# A minibinder on the helical face of a Salmonella DUF1090 protein

The binder covers a mostly helical surface of the DUF1090 domain-containing protein from Salmonella enterica. Lysines and arginines crowd this surface, with some glutamates and a patch of nonpolar side chains among them. All structures and outcomes here are computational predictions, not laboratory measurements.

Target sequence: MKPQYLSFTILTILLYIFTSPGAMADYEGCEYKRQQLEHQLEYALAYNNAHRVAGLQNALRRINEYCTDKRLLARKETKVTEKQRKVTKYQRELEQARASGKRKQITNKQAKLDEAREELVKARSELPNVQ

Starting binder, 93 residues: MLSREEKARLIEEFLSILERLGEIGDDEEEIRDFVEEVEDMVEVFEEKPLSDDAVYFIEFDMEAVDGSARGKLEFLKRNAERIRELLREALNE

In silico complex, binder last:
């Protein structure tokens, strides 16, 4: 029996990790946001969209003045806390609906809980890995 | 990227959320739910860059004033007309 399957599996996981873009964390950093806005501004200037140019200049000023990667991370952590709070809320409301026995309420609260759980999973996935 | 129909739907959804500002009272859980719904919509707009002035105005100016959910609600109430105006102007971009 050859251990090549173990080596291949480890190599595949490492390749996946290295080839997965760290784009979620870097993608939403302040420099990425700035570059996206600068690109949109160049486009708006090229098409003489003066109203959009003014709006984009205001947005760039806000990013330059207020954006830090630490602040963005804290916002993502708060988002996870709030999404967890909503899951807990809908778990409680589903329990209440089941105790009432009303089918429409049970179906409605189950759908709300499922949606909140999906949102929590997405919010957690947007946190950078601790490195 | 976005069709005009999809863009209009997203802007109308955001405006619909903001119309509920007058219904939000003093219940902390209700306030936190509403503020979260607004912040979620801001994220959707950032992913599809629809109204950069409106979304960045909410994202950064609201947080700079007061980090609490109640403070954010008061910011939204004070600035509701400006935010709605910016969103409606985005329909013409």
């Amino acid at each position: 029996m050859k251990p090549q399957y173990l080596s291949f599996t480890i190599l595949t996981i490492l390749l996946y990790i290295f080839t997965s873009p760290g784009a979620m964390a870097d993608y939403e950093g302040c420099e990425y946001k700035r570059q996206q806005l600068e690109h949109q501004l160049e486009y708006a200037l090229a098409y003489n969209n003066a109203h959009r140019v003014a709006g984009l200049q205001n947005a760039l000023r806000r990013i330059n003045e207020y954006c830090t990667d630490k602040r963005l991370l804290a916002r993502k952590e708060t988002k996870v806390t709030e999404k967890q709070r909503k899951v807990t809320k809908y778990q409680r409301e589903l329990e209440q609906a089941r105790a009432s026995g009303k089918r429409k309420q049970i179906t409605n609260k189950q759908a709300k809980l499922d949606e909140a759980r999906e949102e929590l999973v997405k919010a957690r996935s947007e946190l950078p890995n601790v490195q | 990227m976005l069709s005009r129909e999809e863009k209009a739907r997203l802007i109308e959804e955001f405006l619909s959320i903001l119309e509920r500002l007058g219904e939000i009272g003093d219940d902390e859980e209700e306030i936190r739910d509403f503020v979260e719904e607004v912040e979620d919509m801001v994220e959707v707009f950032e992913e599809k860059p629809l109204s950069d002035d409106a979304v960045y105005f909410i994202e950064f100016d609201m947080e700079a004033v007061d980090g609490s959910a109640r403070g954010k609600l008061e910011f939204l109430k004070r600035n509701a007309e400006r935010i709605r105006e910016l969103l409606r102007e985005a329909l013409n971009e």

Every substitution is in the binder. Each design is compared with the baseline, the best design up to that point.

## Helix 2 and the end of helix 3

The binder's E29, in helix 2, rests against target K89 and forms a salt bridge with target R92. Should E29W be avoided?

Prediction: yes, binding drops. The tryptophan lies against target R85 and K89, but the bridge to R92 is gone, and the binder's D33 loses its bridges to R85 and K89. The bulky ring probably disrupts charge pairing around it.

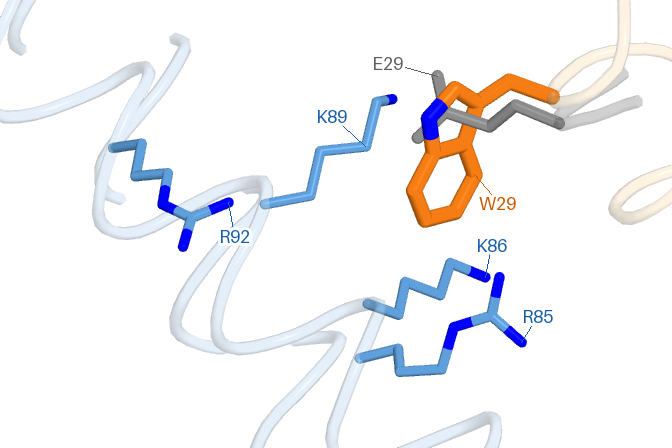
E29W beside target R85, K86, K89 and R92, with the old side chain gray, the new one orange and target residues blue. The close-ups each come from a single predicted structure, whose polar contacts are dashed; the text follows the consensus of the predictions, so the two can differ.

The binder's A64, in helix 3, makes no lasting contact with the target. After A64Y, how well does the binder bind?

Prediction: probably far less well. The complex can no longer be modelled reliably. There may be no room for a large ring, though the contacts do not establish this.

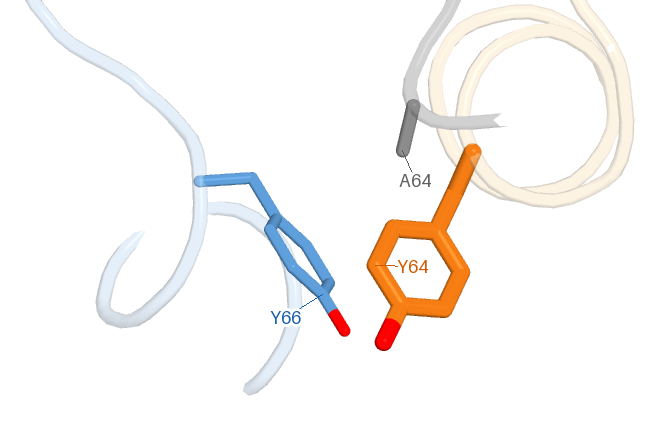
A64Y with target Y66.

In helix 2, the binder's R32 pairs with target E82 and leans against the like-charged target R85. What happens to affinity with R32E?

Prediction: affinity falls sharply. The glutamate finds no stable partner, and the binder's E29 loses its bridge to target R92. Even on this basic surface, target E82 seems to call for a positive neighbour.

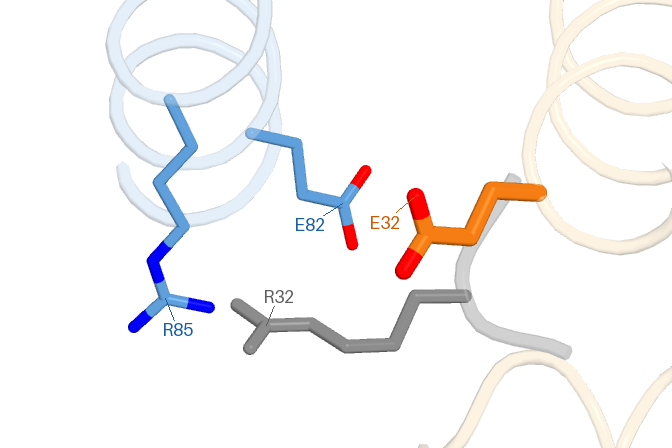
R32E with target E82 and R85.

## Acidic side chains of helices 2 and 3

The binder's D61, in helix 3, forms a salt bridge with target R62. What happens to binding in the D61E variant?

Prediction: it likely stays put, and the baseline stands. Glutamate keeps the bridge and also reaches target Y66. Either length of acid apparently serves.

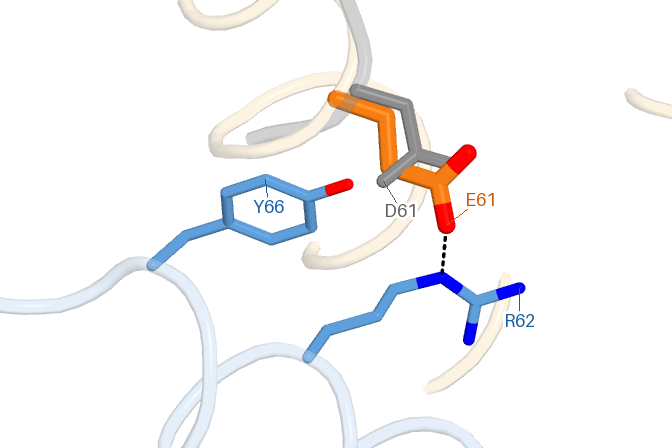
D61E with target R62 and Y66.

On the same helix, the binder's E59 pairs with target K33 and R75, lying along the arginine. What is the expected effect of E59D?

Prediction: little or no effect on binding, so E59 stays. The shorter acid holds only R75. The binder also shifts, losing the bridges from its D53 to target R62 and its E93 to target R52. The link to K33 may matter little.

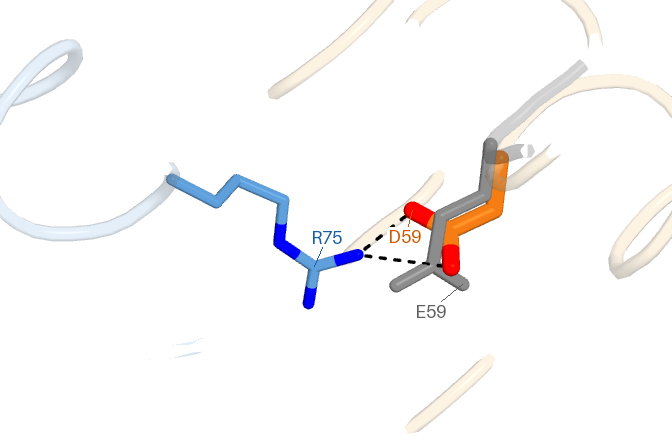
E59D with target R75, the old binder laid onto the new pose.

The binder's E43, in helix 2, touches and pairs with target K79, close to target E126. Is E43K affinity-enhancing, affinity-reducing or neutral?

Prediction: strongly affinity-reducing. No dependable binding arrangement emerges. Lysine might suit E126, but turning the attraction to K79 into repulsion probably costs more.

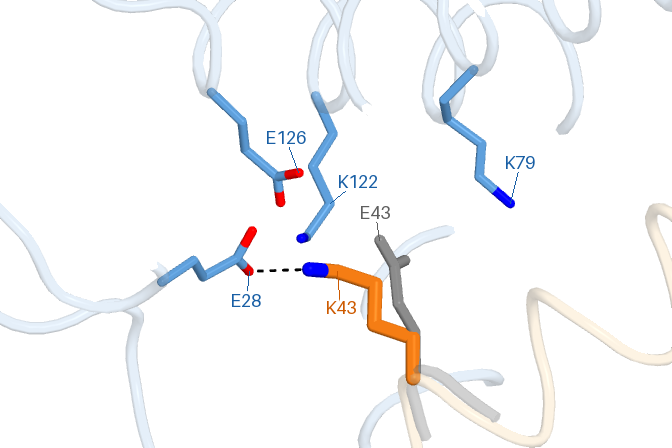
E43K with target E28, K79, K122 and E126.

## Helix 3 and its flanking contacts

The binder's D40, in helix 2, pairs with target K83. In helix 3, its D53 touches target G55, hydrogen-bonds to N58 and pairs with R62, while its F60 sits against target I63 and C67. Should D40S/D53T/F60L be avoided?

Prediction: yes, binding drops steeply. The binder's placement becomes uncertain. Acidic groups and an aromatic ring disappear together, so no single substitution can be blamed.

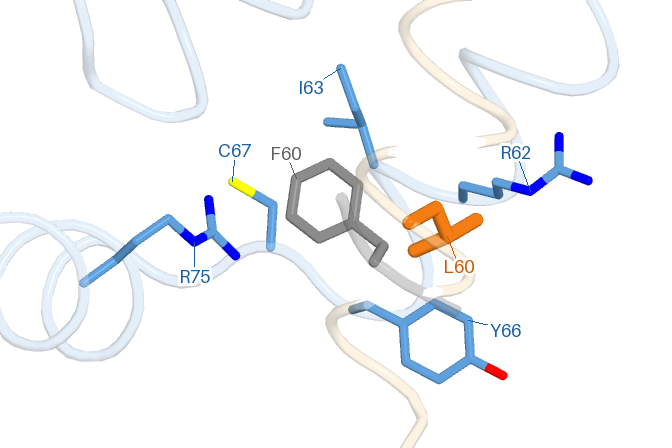
F60L with target R62, I63, Y66, C67 and R75, the variant laid onto the earlier design's pose.

The binder's E29 meets target K89 and R92. Its D52, in helix 3, pairs with target R52 and touches L56, while its K77, in helix 4, has no regular partner. After E29D/D52F/K77R, how well does the binder bind?

Prediction: probably better than before, and this design becomes the baseline. D29 now pairs with target R85, while neither F52 nor R77 holds a consistent contact in this model. The contacts do not reveal which substitution helps.

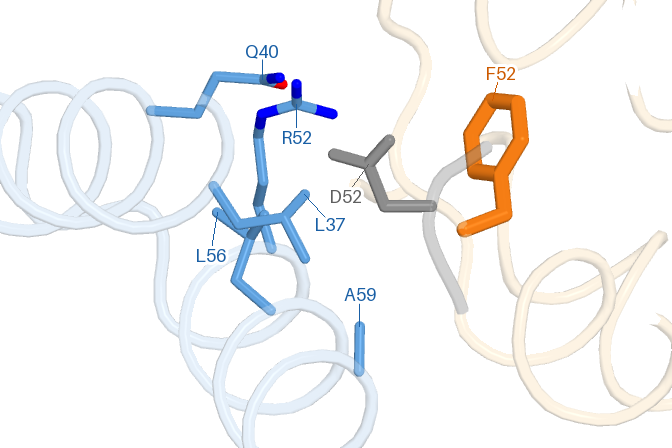
D52F with target L37, Q40, R52, L56 and A59.

## Around target R75

The binder's E63, in helix 3, lies against target R75 and forms a salt bridge with it. What happens to affinity when E63Y is introduced?

Prediction: affinity falls. Tyrosine still touches the arginine but cannot pair with its charge, which probably explains the loss.

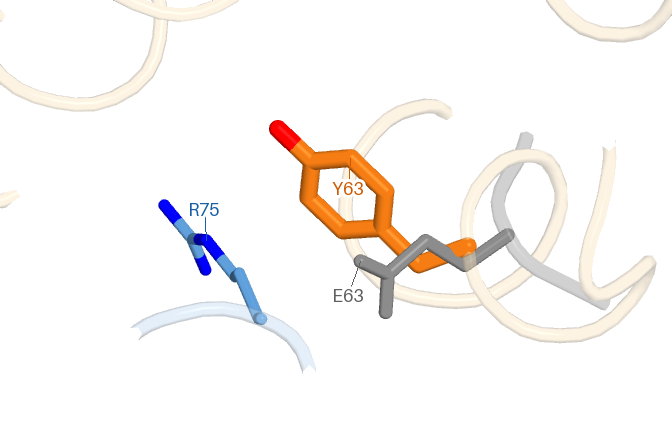
E63Y with target R75.

One turn away, the binder's E59 pairs with target K33 and R75, and also meets R75 through side-chain packing and a backbone hydrogen bond. What happens to binding in the E59L variant?

Prediction: it likely goes up, and L59 joins the baseline. Leucine gives up the salt bridges but keeps the packing and the backbone bond. It may suit the nonpolar stem of R75, while the binder's E63 supplies the opposing charge. As E59D suggested, the link to K33 looks dispensable.

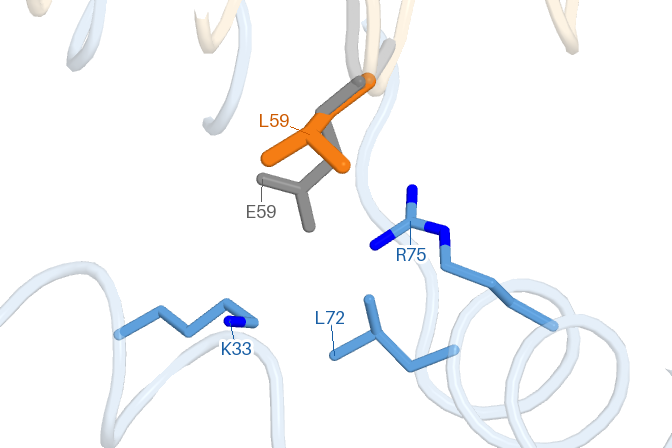
E59L with target K33, L72 and R75.

Next door, the binder's F60 nestles against target I63, Y66 and C67. What is the expected effect of F60I?

Prediction: it should greatly diminish binding. Isoleucine keeps Y66 and gains target R71, including a backbone hydrogen bond, but leaves I63 and C67. The binder's L59 also loses its backbone bond to target R75. A smaller, branched side chain probably cannot fill the space the ring occupies.

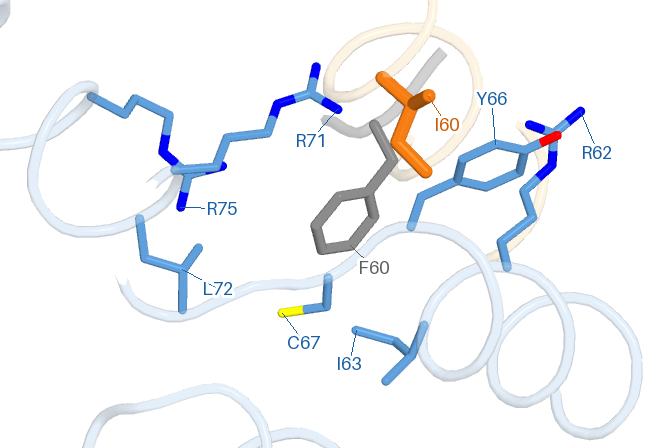
F60I with target R62, I63, Y66, C67, R71, L72 and R75.

## The middle of helix 2

The binder's E36 pairs with target K83, R85 and K86, close to the target's acidic E82 and E119. How would you categorise E36D?

Prediction: affinity-neutral, so E36 stays. Aspartate keeps K83 and K86, losing the bridge to R85 but also the close approach to E82. These changes may offset each other.

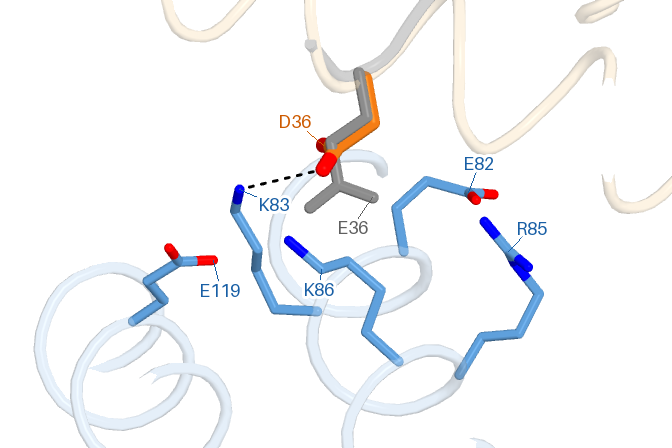
E36D with target E82, K83, R85, K86 and E119.

## Along helix 3 and into helix 4

In models of the current baseline, the binder's F52 does touch the target, at L37, Q40, R52, G55 and L56. Its F60 meets target I63, Y66 and C67, and its D61 pairs with target R62. Should F52L/F60L/D61A be avoided?

Prediction: yes, binding drops a long way. The modelling cannot settle on a complex. Losing the ring at position 60 is a plausible cause given F60I, but this design does not isolate it.

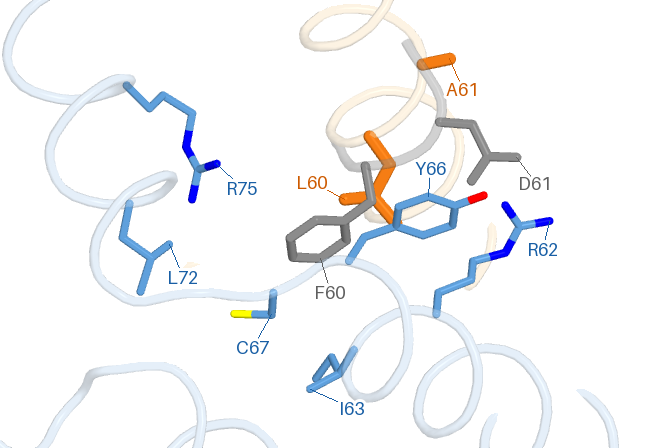
F60L/D61A with target R62, I63, Y66, C67, L72 and R75.

The binder's D53 hydrogen-bonds to target N58 and, like its D61, pairs with target R62. Its N92, in helix 4, touches target H51. After D53E/D61P/N92E, how well does the binder bind?

Prediction: probably less well than before. E53 keeps the bond to N58 but no longer pairs with R62, P61 only grazes R62, and E92 loses H51. Removing the acids from R62 may be costly, and proline may strain the helix, but their shares cannot be separated.

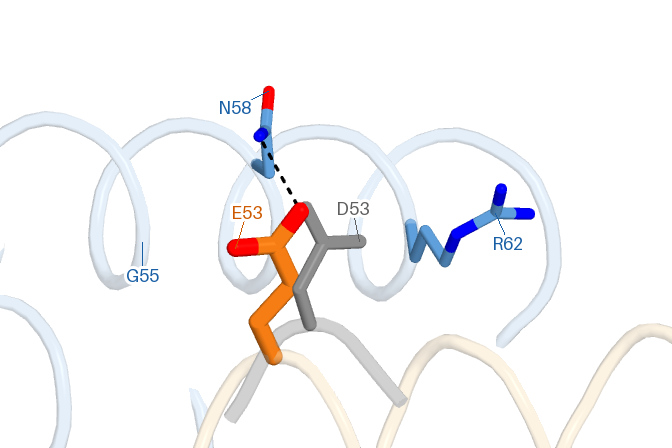
D53E with target G55, N58 and R62.

The binder's F52 covers the patch around target L37 and L56, its F57 in helix 3 rests against target R62, and its N92 touches target H51. What happens to affinity with F52D/F57Y/N92A?

Prediction: affinity falls sharply. None of the new side chains stays in contact, the binder shifts, and its D53 loses target N58. The loss belongs to the set, although position 52 merely returns to its starting residue.

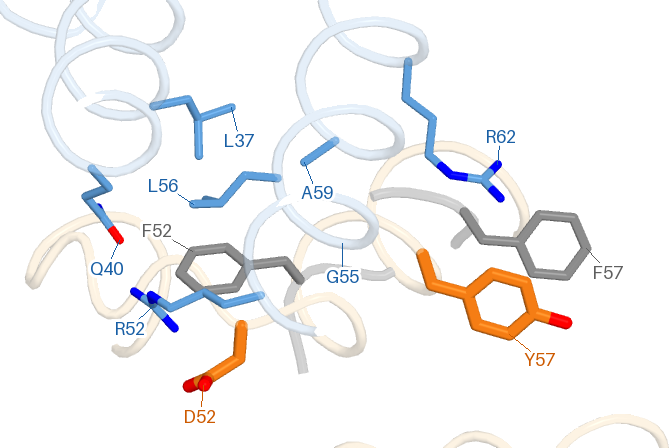
F52D/F57Y with target L37, Q40, R52, G55, L56, A59 and R62.

Now take the binder's F52 alone, with its contacts to target L37, Q40, R52, G55 and L56. What happens to binding in the F52Q variant?

Prediction: it likely goes up, and Q52 enters the baseline. Glutamine touches only L37 and L56, while the binder's P49 regains its contact with target Q40. A slimmer, uncharged polar side chain may fit this partly polar patch better, though the contacts give no firm explanation.

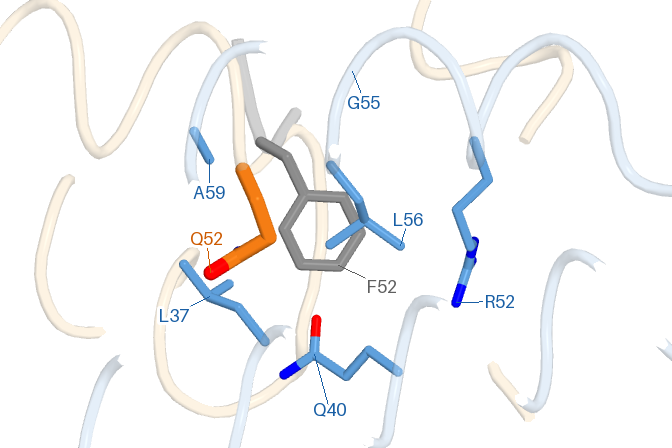
F52Q with target L37, Q40, R52, G55, L56 and A59.

The binder's E89, in helix 4, only brushes target H51. What is the expected effect of E89D?

Prediction: no appreciable effect on binding, so the baseline is unchanged. Aspartate makes the same faint contact, suggesting that little depends on it.

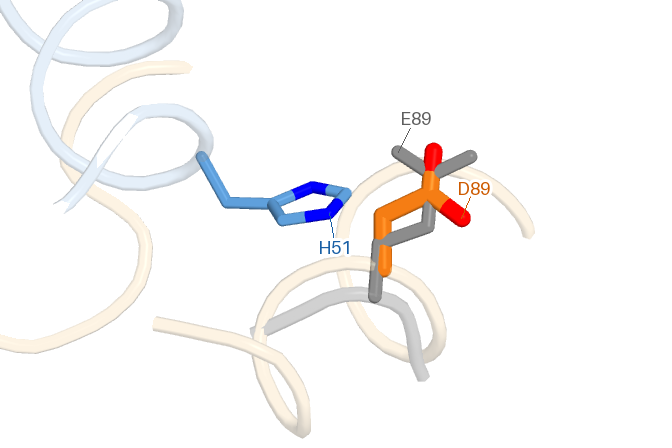
E89D with target H51.

## Partners of target R62 and E82

The binder's D61 still forms its salt bridge with target R62. Does D61V enhance affinity, reduce it or leave it alone?

Prediction: it is strongly affinity-reducing. Valine touches target Y66 but cannot pair with R62. The binder shifts, and its F60 loses contact with R62 too. Since glutamate is tolerated here, the negative charge probably matters, although valine's poor fit to helices may contribute.

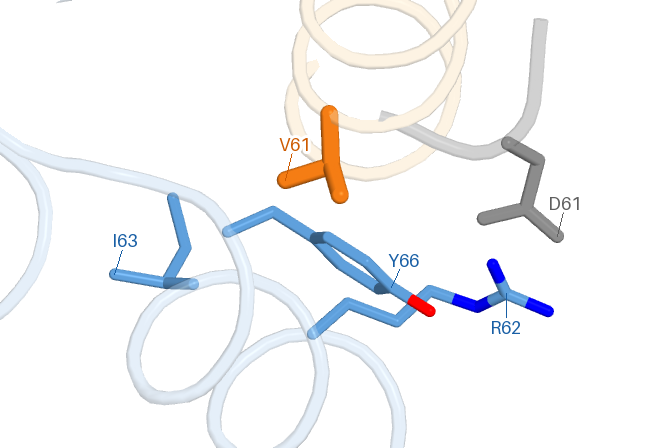
D61V with target R62, I63 and Y66, the old binder laid onto the new pose.

The binder's R32 still pairs with target E82 and leans against target R85, now with D29 nearby. Should R32E be avoided on this baseline?

Prediction: yes, binding drops. This time E32 forms a salt bridge with R85, but the pairing with E82 is lost. As in the earlier R32E design, the binder's E39 ends up near E82, so repulsion among acids is a plausible cost.

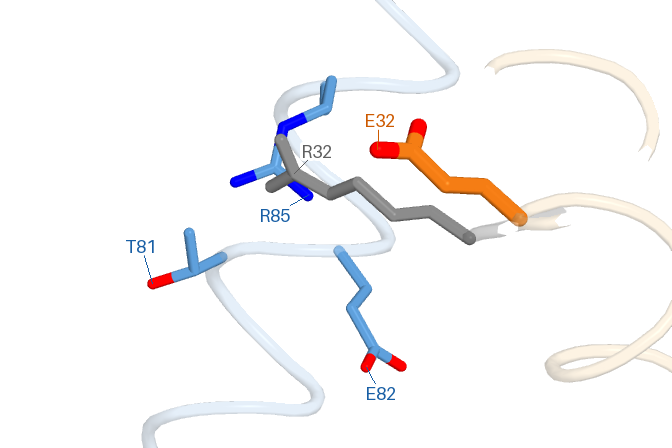
R32E with target T81, E82 and R85.

## What this target asks of a binder

The best design is the one that introduces F52Q. It differs from the start by E29D/D52Q/E59L/K77R, has a confidently modelled interface, and is predicted to bind far better.

Final binder: MLSREEKARLIEEFLSILERLGEIGDDEDEIRDFVEEVEDMVEVFEEKPLSQDAVYFILFDMEAVDGSARGKLEFLRRNAERIRELLREALNE

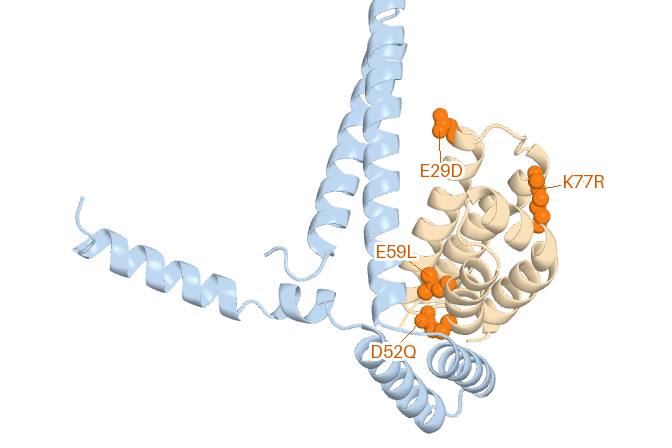
The final complex, with the target pale blue, the binder pale orange and side chains that differ from the start as orange spheres.

Along the binder's helix 2, the predictions favor acids facing the target's basic residues. E43 pairs with target K79, and position 36 accepts either acid beside target K83 and K86. Binder D29, D33 and D40 extend this strip, though their individual contributions are not isolated. The exception is binder R32, whose positive charge suits target E82.

On helix 3, they favor the phenylalanine at position 60 against target I63, Y66 and C67, an acid at 61 for target R62, and glutamate at 63 for target R75. Leucine is preferred to an acid at 59, and glutamine to phenylalanine at 52. The binder's D53, Y56 and F57 also line the interface but are never changed alone, while its position 89 seems peripheral.

The predictions argue against reversing the charge at binder positions 32 or 43, trading the acids at 61 or 63 for uncharged side chains, shrinking F60, or placing large rings at 29 or 64.